Designing a minibinder against an Entamoeba actin-binding protein

The target is an Entamoeba actin-binding protein of the cofilin/tropomyosin family. The site spans a helix, the loop after it, and neighbouring strands and loops, with lysines and arginines set among hydrophobic side chains. The binder is a 65-residue minibinder with three helices. All structures and binding outcomes here are computed, and none is measured.

Target sequence: MNSFATLSADAAAQFKKFKIKRNPENCALILKINRSNSLIEVEEELDNTPLLDLQDYLPTTEPRFIVYSYKFETRDGRITYPLVLIYSSPTGINPQFSMIYTSCVASLQSSLPGVQRNYTVKDVEDLTDEWMIENLKKA

Starting binder sequence: GSVEEQAMDYLIELLDKYNAYEYVGRYPAVKRVDESIRLYKEGKGPKSIEELKQKVKEIFEELRQ

Predicted starting complex, target first:
Amino acid sequence: MNSFATLSADAAAQFKKFKIKRNPENCALILKINRSNSLIEVEEELDNTPLLDLQDYLPTTEPRFIVYSYKFETRDGRITYPLVLIYSSPTGINPQFSMIYTSCVASLQSSLPGVQRNYTVKDVEDLTDEWMIENLKKA
Amino acid sequence: GSVEEQAMDYLIELLDKYNAYEYVGRYPAVKRVDESIRLYKEGKGPKSIEELKQKVKEIFEELRQ
Repeated sequence: MNSFATLSADAAAQFKKFKIKRNPENCALILKINRSNSLIEVEEELDNTPLLDLQDYLPTTEPRFIVYSYKFETRDGRITYPLVLIYSSPTGINPQFSMIYTSCVASLQSSLPGVQRNYTVKDVEDLTDEWMIENLKKA
Repeated sequence: GSVEEQAMDYLIELLDKYNAYEYVGRYPAVKRVDESIRLYKEGKGPKSIEELKQKVKEIFEELRQ
């Protein structure tokens, strides 16, 4: 099964550093497919950006991938920082963009060791703490 | 690479190998390895990169149970 694009070497290196950030709360890597070279590249890295604020960095007319480090309290009271892949796939966009991004989700996640969960949002405004917590609890 | 890079690369290798990111707790592991690196640089802890890597392994194993 061929995906349209692969994670760039620079993006992979940036992700490796992202995994060991000393201040991991609410950090994001926003990834974009560059169709000219068929690479998935880092568009922007954000620190201290809650999900509500992340909404303002995402287009409503194009898809994006986001690797997000979320501060999560487990049931036994421990604080962890799971790494989550978010696929922002707004409704009503160019179907070619949707098809290209969707084709890459599985291979992208495989290229991101440590990311064991991926979630799709169809509306940027659904990116909330409540949404994330609900998904993380479903384990 | 630097001693810092080698120690953190080894921690990442262990986390990747055992698929342990959520179970081991990525942030506590990073904090403890970072402390060991600091002690190494101050001459108060591990005396070589080999000793530092052994400490990283010990930290990883302690967090796994």

In the starting model, the binder's first helix lays Met8 and Ile12 against target Ile20, while its Asp9 and Asp16 pair with target Lys16 and Lys19. The following binder loop contributes Asn19, Tyr21 and Glu22, and the second helix adds Arg26, Tyr27, Val30 and Asp34. Each variant is made from the working design, meaning the best one so far, and compared with it.

The Asp16Tyr variant is predicted to bind far less strongly. Binder Asp16, in the first helix, forms a salt bridge with target Lys19, and with tyrosine there the binder can no longer be placed reliably on the target. Losing the negative charge is a plausible cause, though the bulk of the ring may also matter.

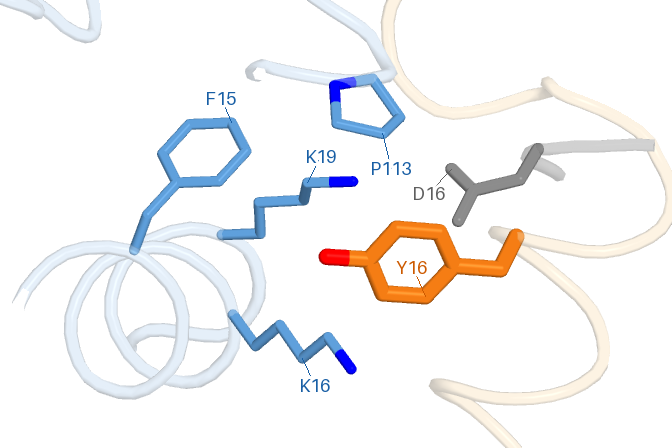
Asp16Tyr near target Phe15, Lys16, Lys19 and Pro113, with the old side chain in gray, the new one in orange and target residues in blue. Only one of the repeated predictions is pictured each time, with dashes for its possible hydrogen bonds; the description keeps to bonds found in a majority of the models.

For the Asn19Val variant, the predicted strength of binding shrinks sharply. Binder Asn19 hydrogen bonds to target Gln116 from the loop after the first helix, while the variant has no dependable docked arrangement. Valine cannot make that side-chain bond, and its branching close to the backbone may suit the turn poorly.

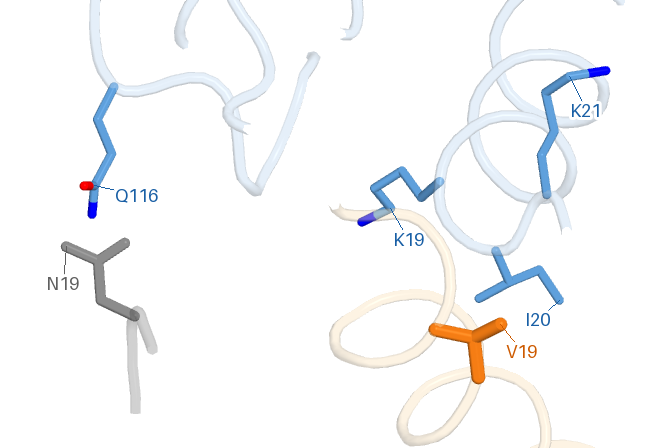
Asn19Val laid onto the earlier design's pose, with target Lys19, Ile20, Lys21 and Gln116.

Modelled binding with Asn19Phe/Glu22Val worsens greatly. These binder loop positions originally supply the hydrogen bond to target Gln116 and a salt bridge to target Arg117. Neither hydrophobic replacement can offer such an interaction, and the resulting complex is too uncertain to read new contacts from. The damage cannot be divided between the substitutions.

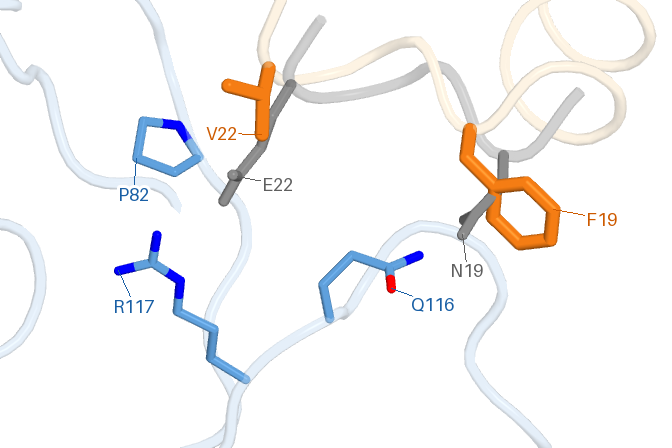
Asn19Phe/Glu22Val beside target Pro82, Gln116 and Arg117.

Carrying Ile12Trp, the binder is predicted to be severely impaired in binding relative to the working design. Binder Ile12 rests against target Lys16 and Ile20 where the two helices meet, and the tryptophan version finds no convincing placement. Both side chains are hydrophobic, so the likely trouble is fitting a large, rigid indole into the space an isoleucine occupies.

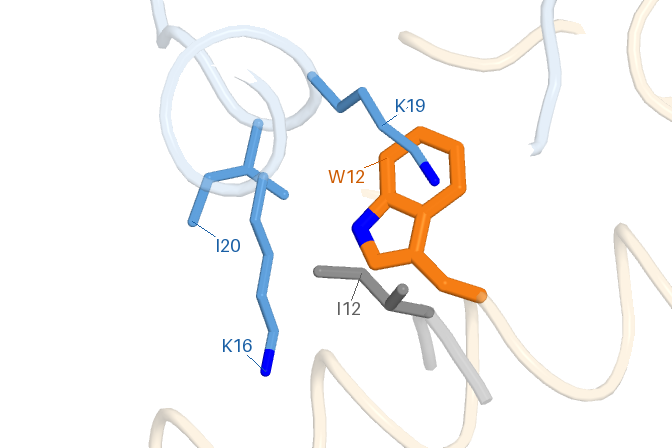
Ile12Trp with target Lys16, Lys19 and Ile20.

The Asp9Glu/Asp16Val variant is expected to bind much less strongly. The original first-helix aspartates pair with target Lys16 and Lys19, and after the change the binder's position is unresolved. Glutamate preserves a charge whereas valine removes one. Together with Asp16Tyr, that casts suspicion on binder position 16, although Asp9Glu is not tested alone.

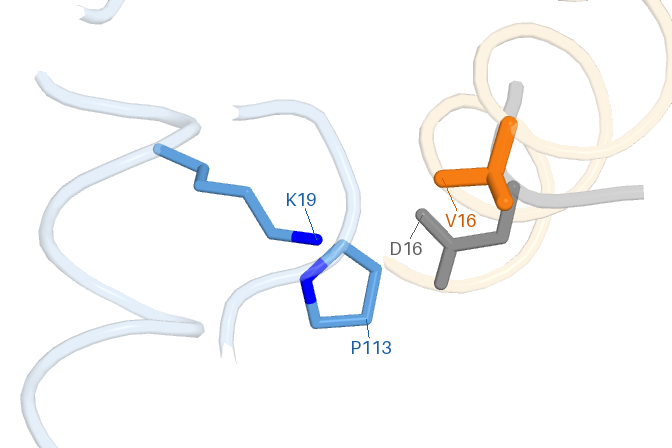
The Asp16Val substitution near target Lys19 and Pro113.

For the Leu15Met/Lys31Leu variant, the computed strength of binding grows. Binder positions 15 and 31, in the first and second helices, make no consistent contact with the target before or after. Elsewhere, binder Asn19, Tyr21 and Glu22 gain packing against target Gln116, Leu83 and Arg117 respectively, while binder Arg26 stops packing against target Lys19. The substitutions may adjust how the helices present the loop, but neither can be credited separately. Both are carried forward in the working design.

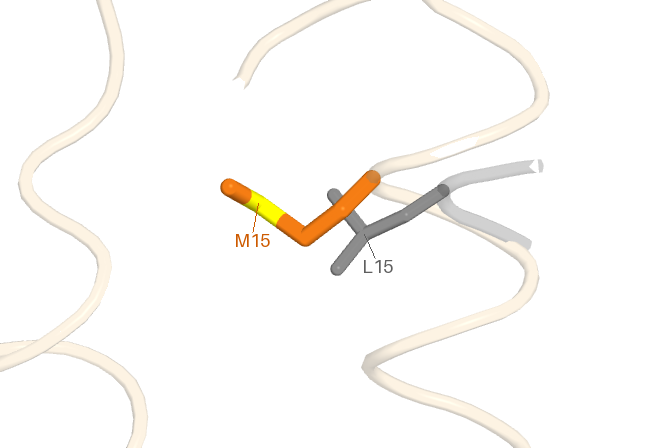
The Leu15Met substitution, with no target residue close enough to be drawn.

Predicted binding with Met8Val worsens. Either side chain touches target Ile20 from the first helix, and binder Arg26 even regains its packing against target Lys19, so the contacts do not explain the decline. Valine's shorter reach and weaker preference for helices are possible reasons. The binder keeps Met8.

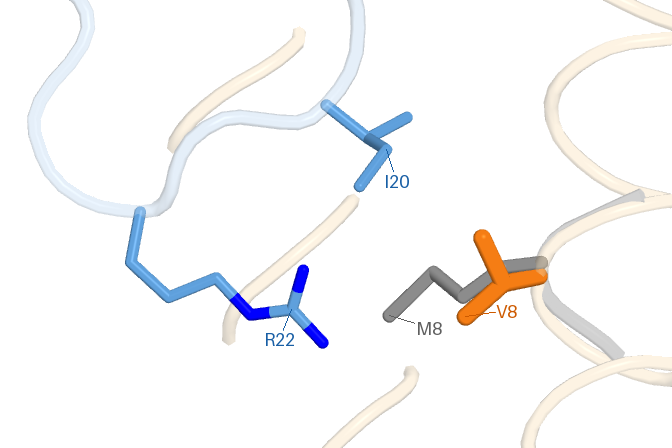
Met8Val next to target Ile20 and Arg22.

With Glu22Trp/Asp34Gln, the binder is impaired in modelled binding compared with the working design. In the binder loop, Trp22 retains a backbone hydrogen bond to target Thr80 and lies against target Pro82, Arg117 and Leu136, but the salt bridge to Arg117 is gone. In the second helix, Gln34 gives up the aspartate's salt bridge to target Arg22. Binder Tyr21 also loses its hydrogen bond to target Lys19, and binder Tyr27 and Val30 lose some packing. The added hydrophobic contact apparently fails to repay these combined losses.

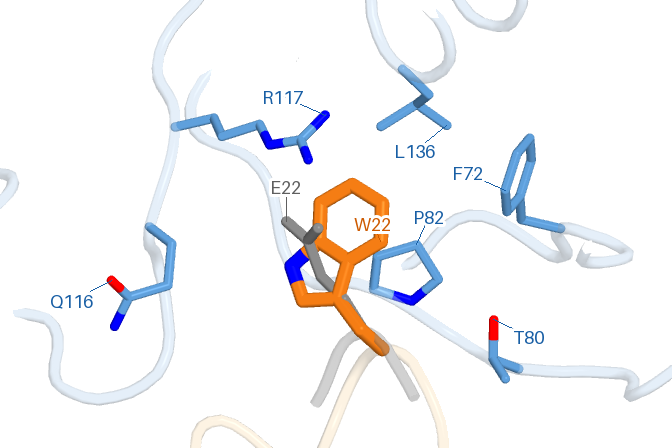
The Glu22Trp substitution among target Phe72, Thr80, Pro82, Gln116, Arg117 and Leu136.

The Arg26Glu variant is predicted to bind far more weakly. From the second helix, binder Arg26 hydrogen bonds to target Ser69 and the backbone of target Lys19 and Tyr81, while lying against target Tyr81 and Leu83. Glu26 holds no lasting contact, and binder Glu22 loses its packing against target Arg117. Although the site is rich in basic residues, this spot seems to need a long hydrogen bond donor, a role a carboxylate cannot fill.

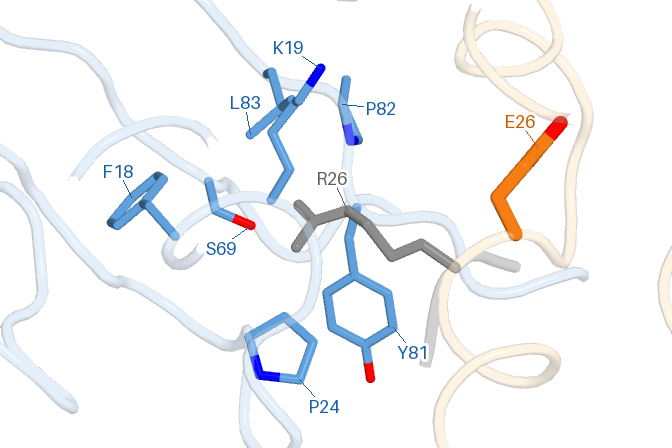
Arg26Glu with target residues including Lys19, Ser69, Tyr81 and Leu83.

For the Arg26Val variant, the expected strength of binding shrinks, though less drastically than with glutamate. Valine likewise loses the arginine's hydrogen bonds and packing, and new contacts from binder Glu22 to target Pro82 and binder Val24 to target Arg78 do not compensate. A reasonable inference is that both replacements pay for removing arginine, and glutamate pays extra for bringing negative charge toward backbone carbonyls.

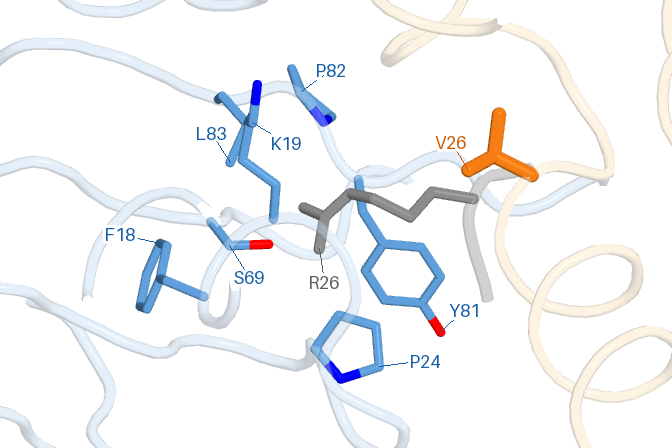
Arg26Val with target residues including Lys19, Ser69, Tyr81 and Leu83.

Computed binding with Gly25Asp improves greatly. Binder Gly25, in the loop just before the second helix, only grazes target Ile79 and Thr80, whereas Asp25 settles against target Ile79 and Tyr81. Binder Glu22 gains packing with target Pro82, and binder Asn19 loses its packing with target Gln116. Aspartate forms no salt bridge here, so the benefit may come from added contact, a less flexible loop, or its known ability to cap the start of a helix. Gly25Asp joins the working design.

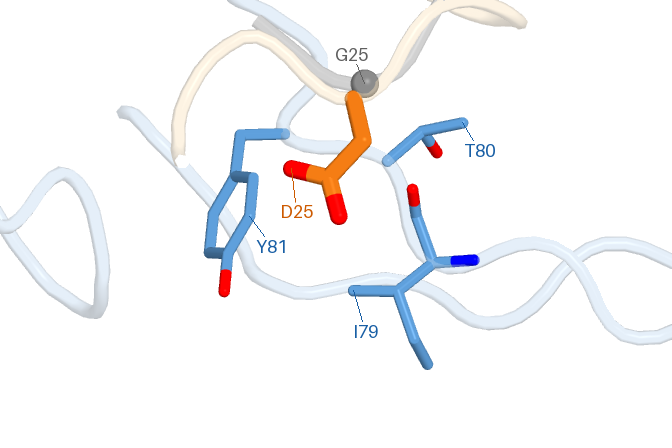
Gly25Asp alongside target Ile79, Thr80 and Tyr81.

Carrying Tyr21Phe/Glu22Lys, the binder falls far below the working design in predicted binding. In the binder loop, Phe21 still meets target Lys19 and Gly114 but loses target Leu83. Lys22 merely brushes target Gln116, abandoning the glutamate's packing against target Pro82 and Arg117 and its salt bridge. Binder Tyr23 also loses a backbone hydrogen bond to target Arg78. Repulsion from target Arg117 is plausible, but this pair does not separate it from the removal of the tyrosine hydroxyl.

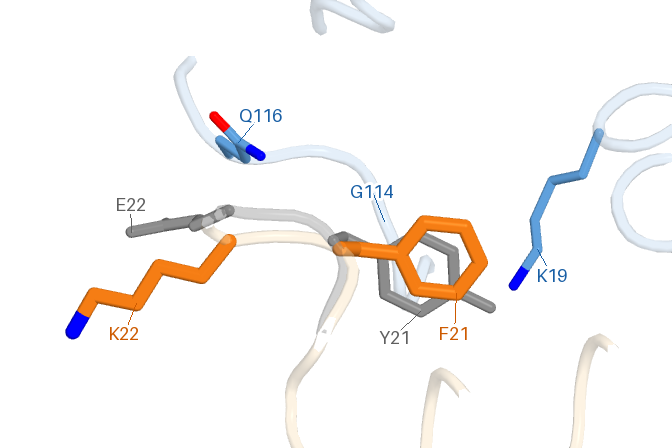
Tyr21Phe/Glu22Lys with the old binder laid onto the new pose, showing target Lys19, Gly114 and Gln116.

The Glu22Pro variant is modelled as binding much less strongly. Proline makes only glancing contact with target Gln116, in place of glutamate's interactions with target Pro82 and Arg117. Binder Asp25 and Arg26 both lose packing against target Tyr81, and binder Gln65 loses its backbone hydrogen bond to target Arg78. Such scattered losses suggest that proline distorts the loop as well as removing its charge partner for the arginine.

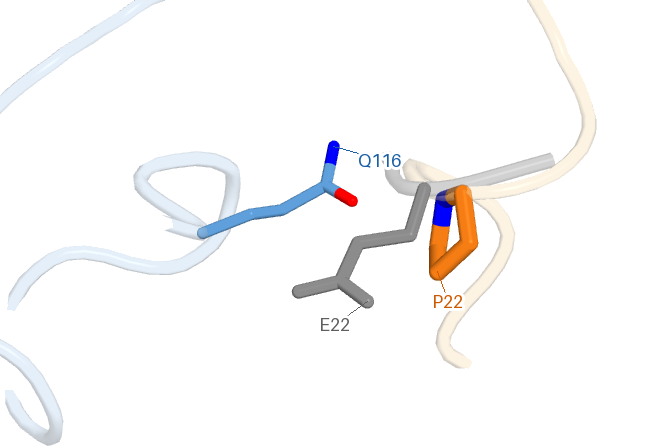
Glu22Pro with the old binder laid onto the new pose, showing target Gln116.

For the Met8Leu/Tyr18Asn variant, the predicted strength of binding persists at about the same level. Binder Leu8 meets target Ile20 as methionine does, while binder position 18, at the end of the first helix, has no regular target partner either way. Binder Asn19 picks up packing against target Gln116. Leucine may be a better stand-in for methionine than valine because it is longer and favors helices, though the second substitution clouds that comparison. Neither change is kept.

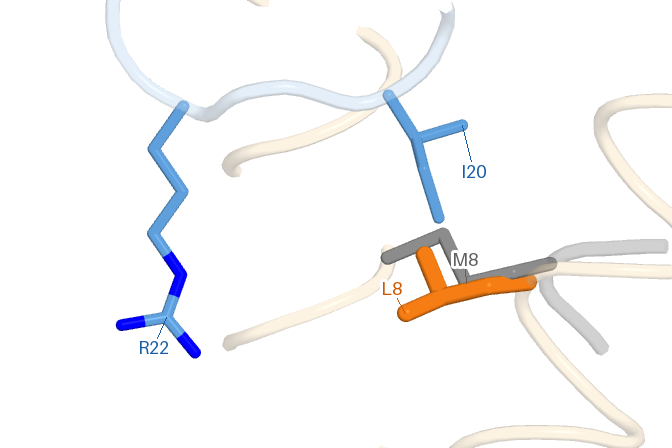
The Met8Leu substitution next to target Ile20 and Arg22.

Expected binding with Gln54Glu holds roughly steady. Neither side chain engages the target from this position in the third helix, although binder Asn19 again gains packing against target Gln116. Extra negative charge away from the contact surface seems to offer little, and the working design retains Gln54.

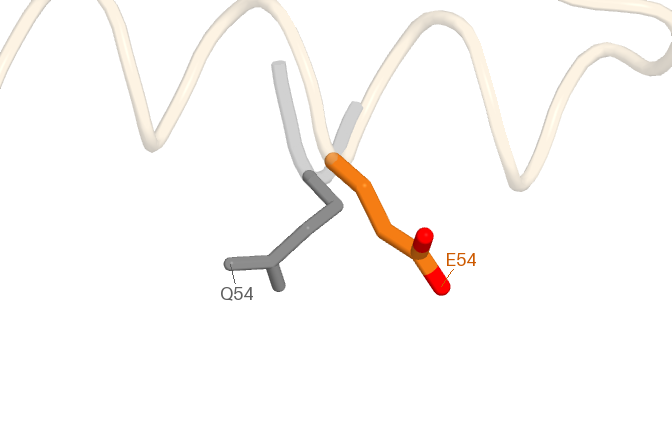
Gln54Glu, with no target residue near enough to be shown.

With Tyr21Phe alone, the binder is heavily impaired in computed binding relative to the working design. Both rings lie against target Lys19, Leu83 and Gly114. Elsewhere, binder Glu22 trades packing with target Pro82 for target Gln116, and binder Leu63 loses a backbone hydrogen bond to target Arg78. Binder Tyr21 hydrogen bonds to target Lys19 in the starting model, which suggests a polar role for the hydroxyl. That bond is not evident in the working design, however, so the contacts do not fully explain such a large drop.

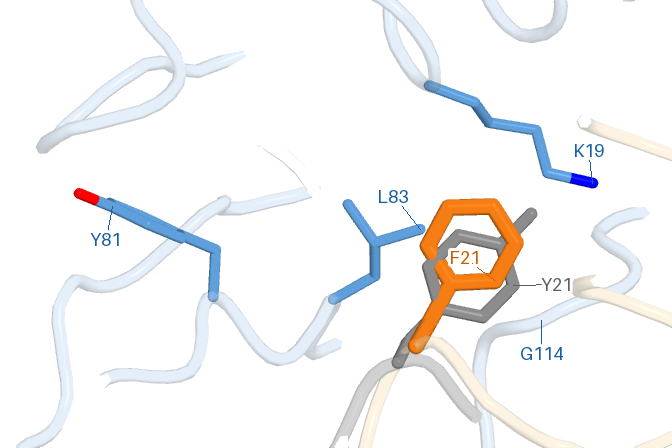
Tyr21Phe among target Lys19, Tyr81, Leu83 and Gly114.

The Asn19Glu variant is predicted to bind about as strongly. Glutamate maintains the hydrogen bond from the binder loop to target Gln116. Set beside the valine and phenylalanine variants, this suggests that the position accepts a different side chain if it remains polar and able to hydrogen bond. Asn19 stays in the working design.

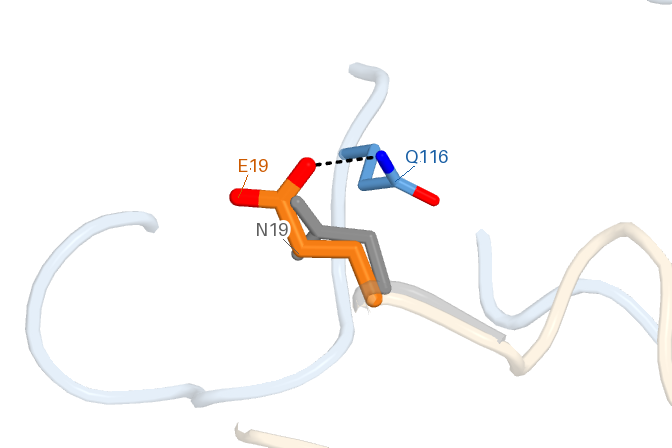
Asn19Glu beside target Gln116.

For the Asp34Glu variant, the modelled strength of binding remains much the same. The longer acid still forms a salt bridge from the second helix to target Arg22, though binder Val30 loses contact with that arginine. The flexible side chains can presumably absorb the difference in length. The substitution is not carried forward.

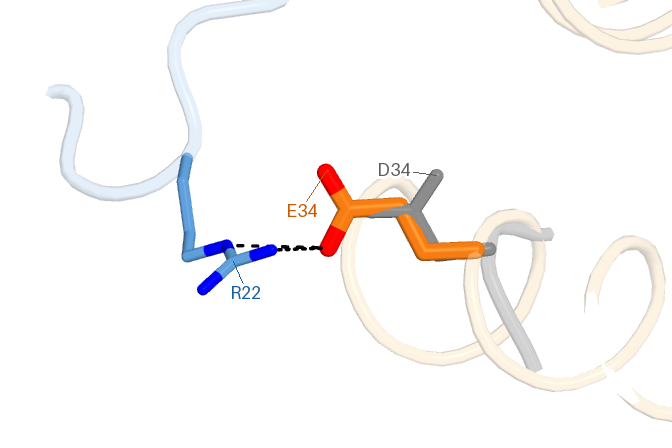
Asp34Glu beside target Arg22.

Predicted binding with Pro28Met improves. Neither residue, early in the binder's second helix, has a persistent target contact. Binder Asp25 actually loses its packing against target Ile79 and Tyr81, as does binder Tyr27 against target Arg22, so the contacts do not account for the gain. Replacing proline may let the helix adopt a more suitable shape. The result also hints that the value of Asp25 lies in something besides its packing. Pro28Met is kept.

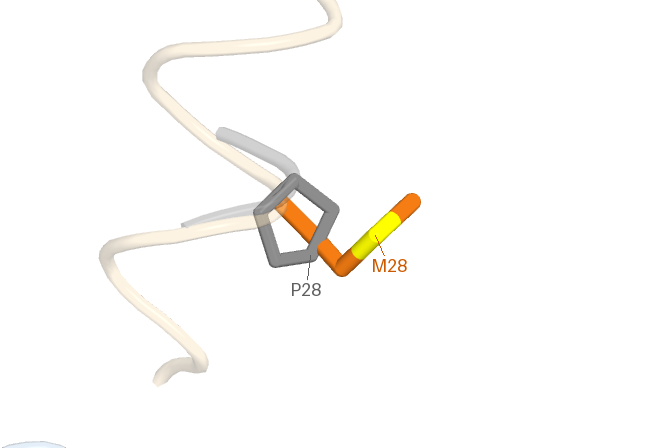
Pro28Met, with no target residue close enough to be drawn.

The best design overall carries Leu15Met/Gly25Asp/Pro28Met/Lys31Leu. It is predicted to bind far better than the starting design, and its interface is modelled with confidence.

Final binder sequence: GSVEEQAMDYLIELMDKYNAYEYVDRYMAVLRVDESIRLYKEGKGPKSIEELKQKVKEIFEELRQ

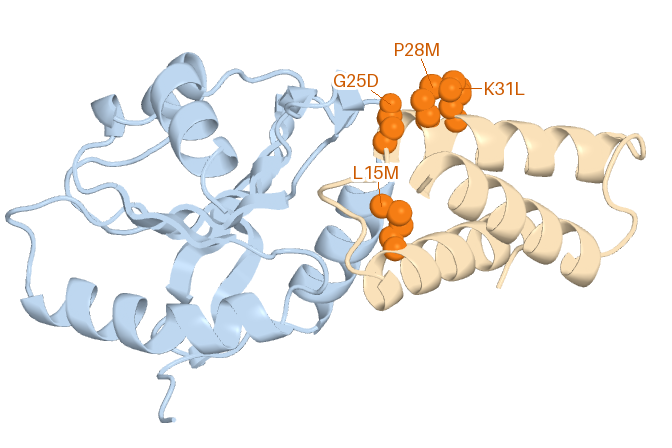
The whole final complex, with the target in pale blue, the binder in pale orange and the side chains that differ from the start as orange spheres.

Against this target, the predictions favor acids placed directly opposite its basic residues: binder Asp9, Asp16, Glu22 and Asp34 facing target Lys16, Lys19, Arg117 and Arg22, with glutamate also acceptable at binder position 34. They favor moderately sized hydrophobic side chains around target Ile20, supplied by binder Met8 (or perhaps leucine), Ile12 and Val30. On the binder, they also call for arginine at 26 to reach the target backbone, tyrosine with its hydroxyl at 21, and a polar residue at 19.

The predicted gains come from leaving those binder contact residues in place and changing their surroundings, with aspartate at 25, methionine at 28, and the Met15 and Leu31 pair. The models argue against replacing the interface acids with neutral or positive residues, putting tryptophan at 12 or valine at 8, making 19 hydrophobic, introducing proline at 22, or giving up either the Tyr21 hydroxyl or the Arg26 side chain.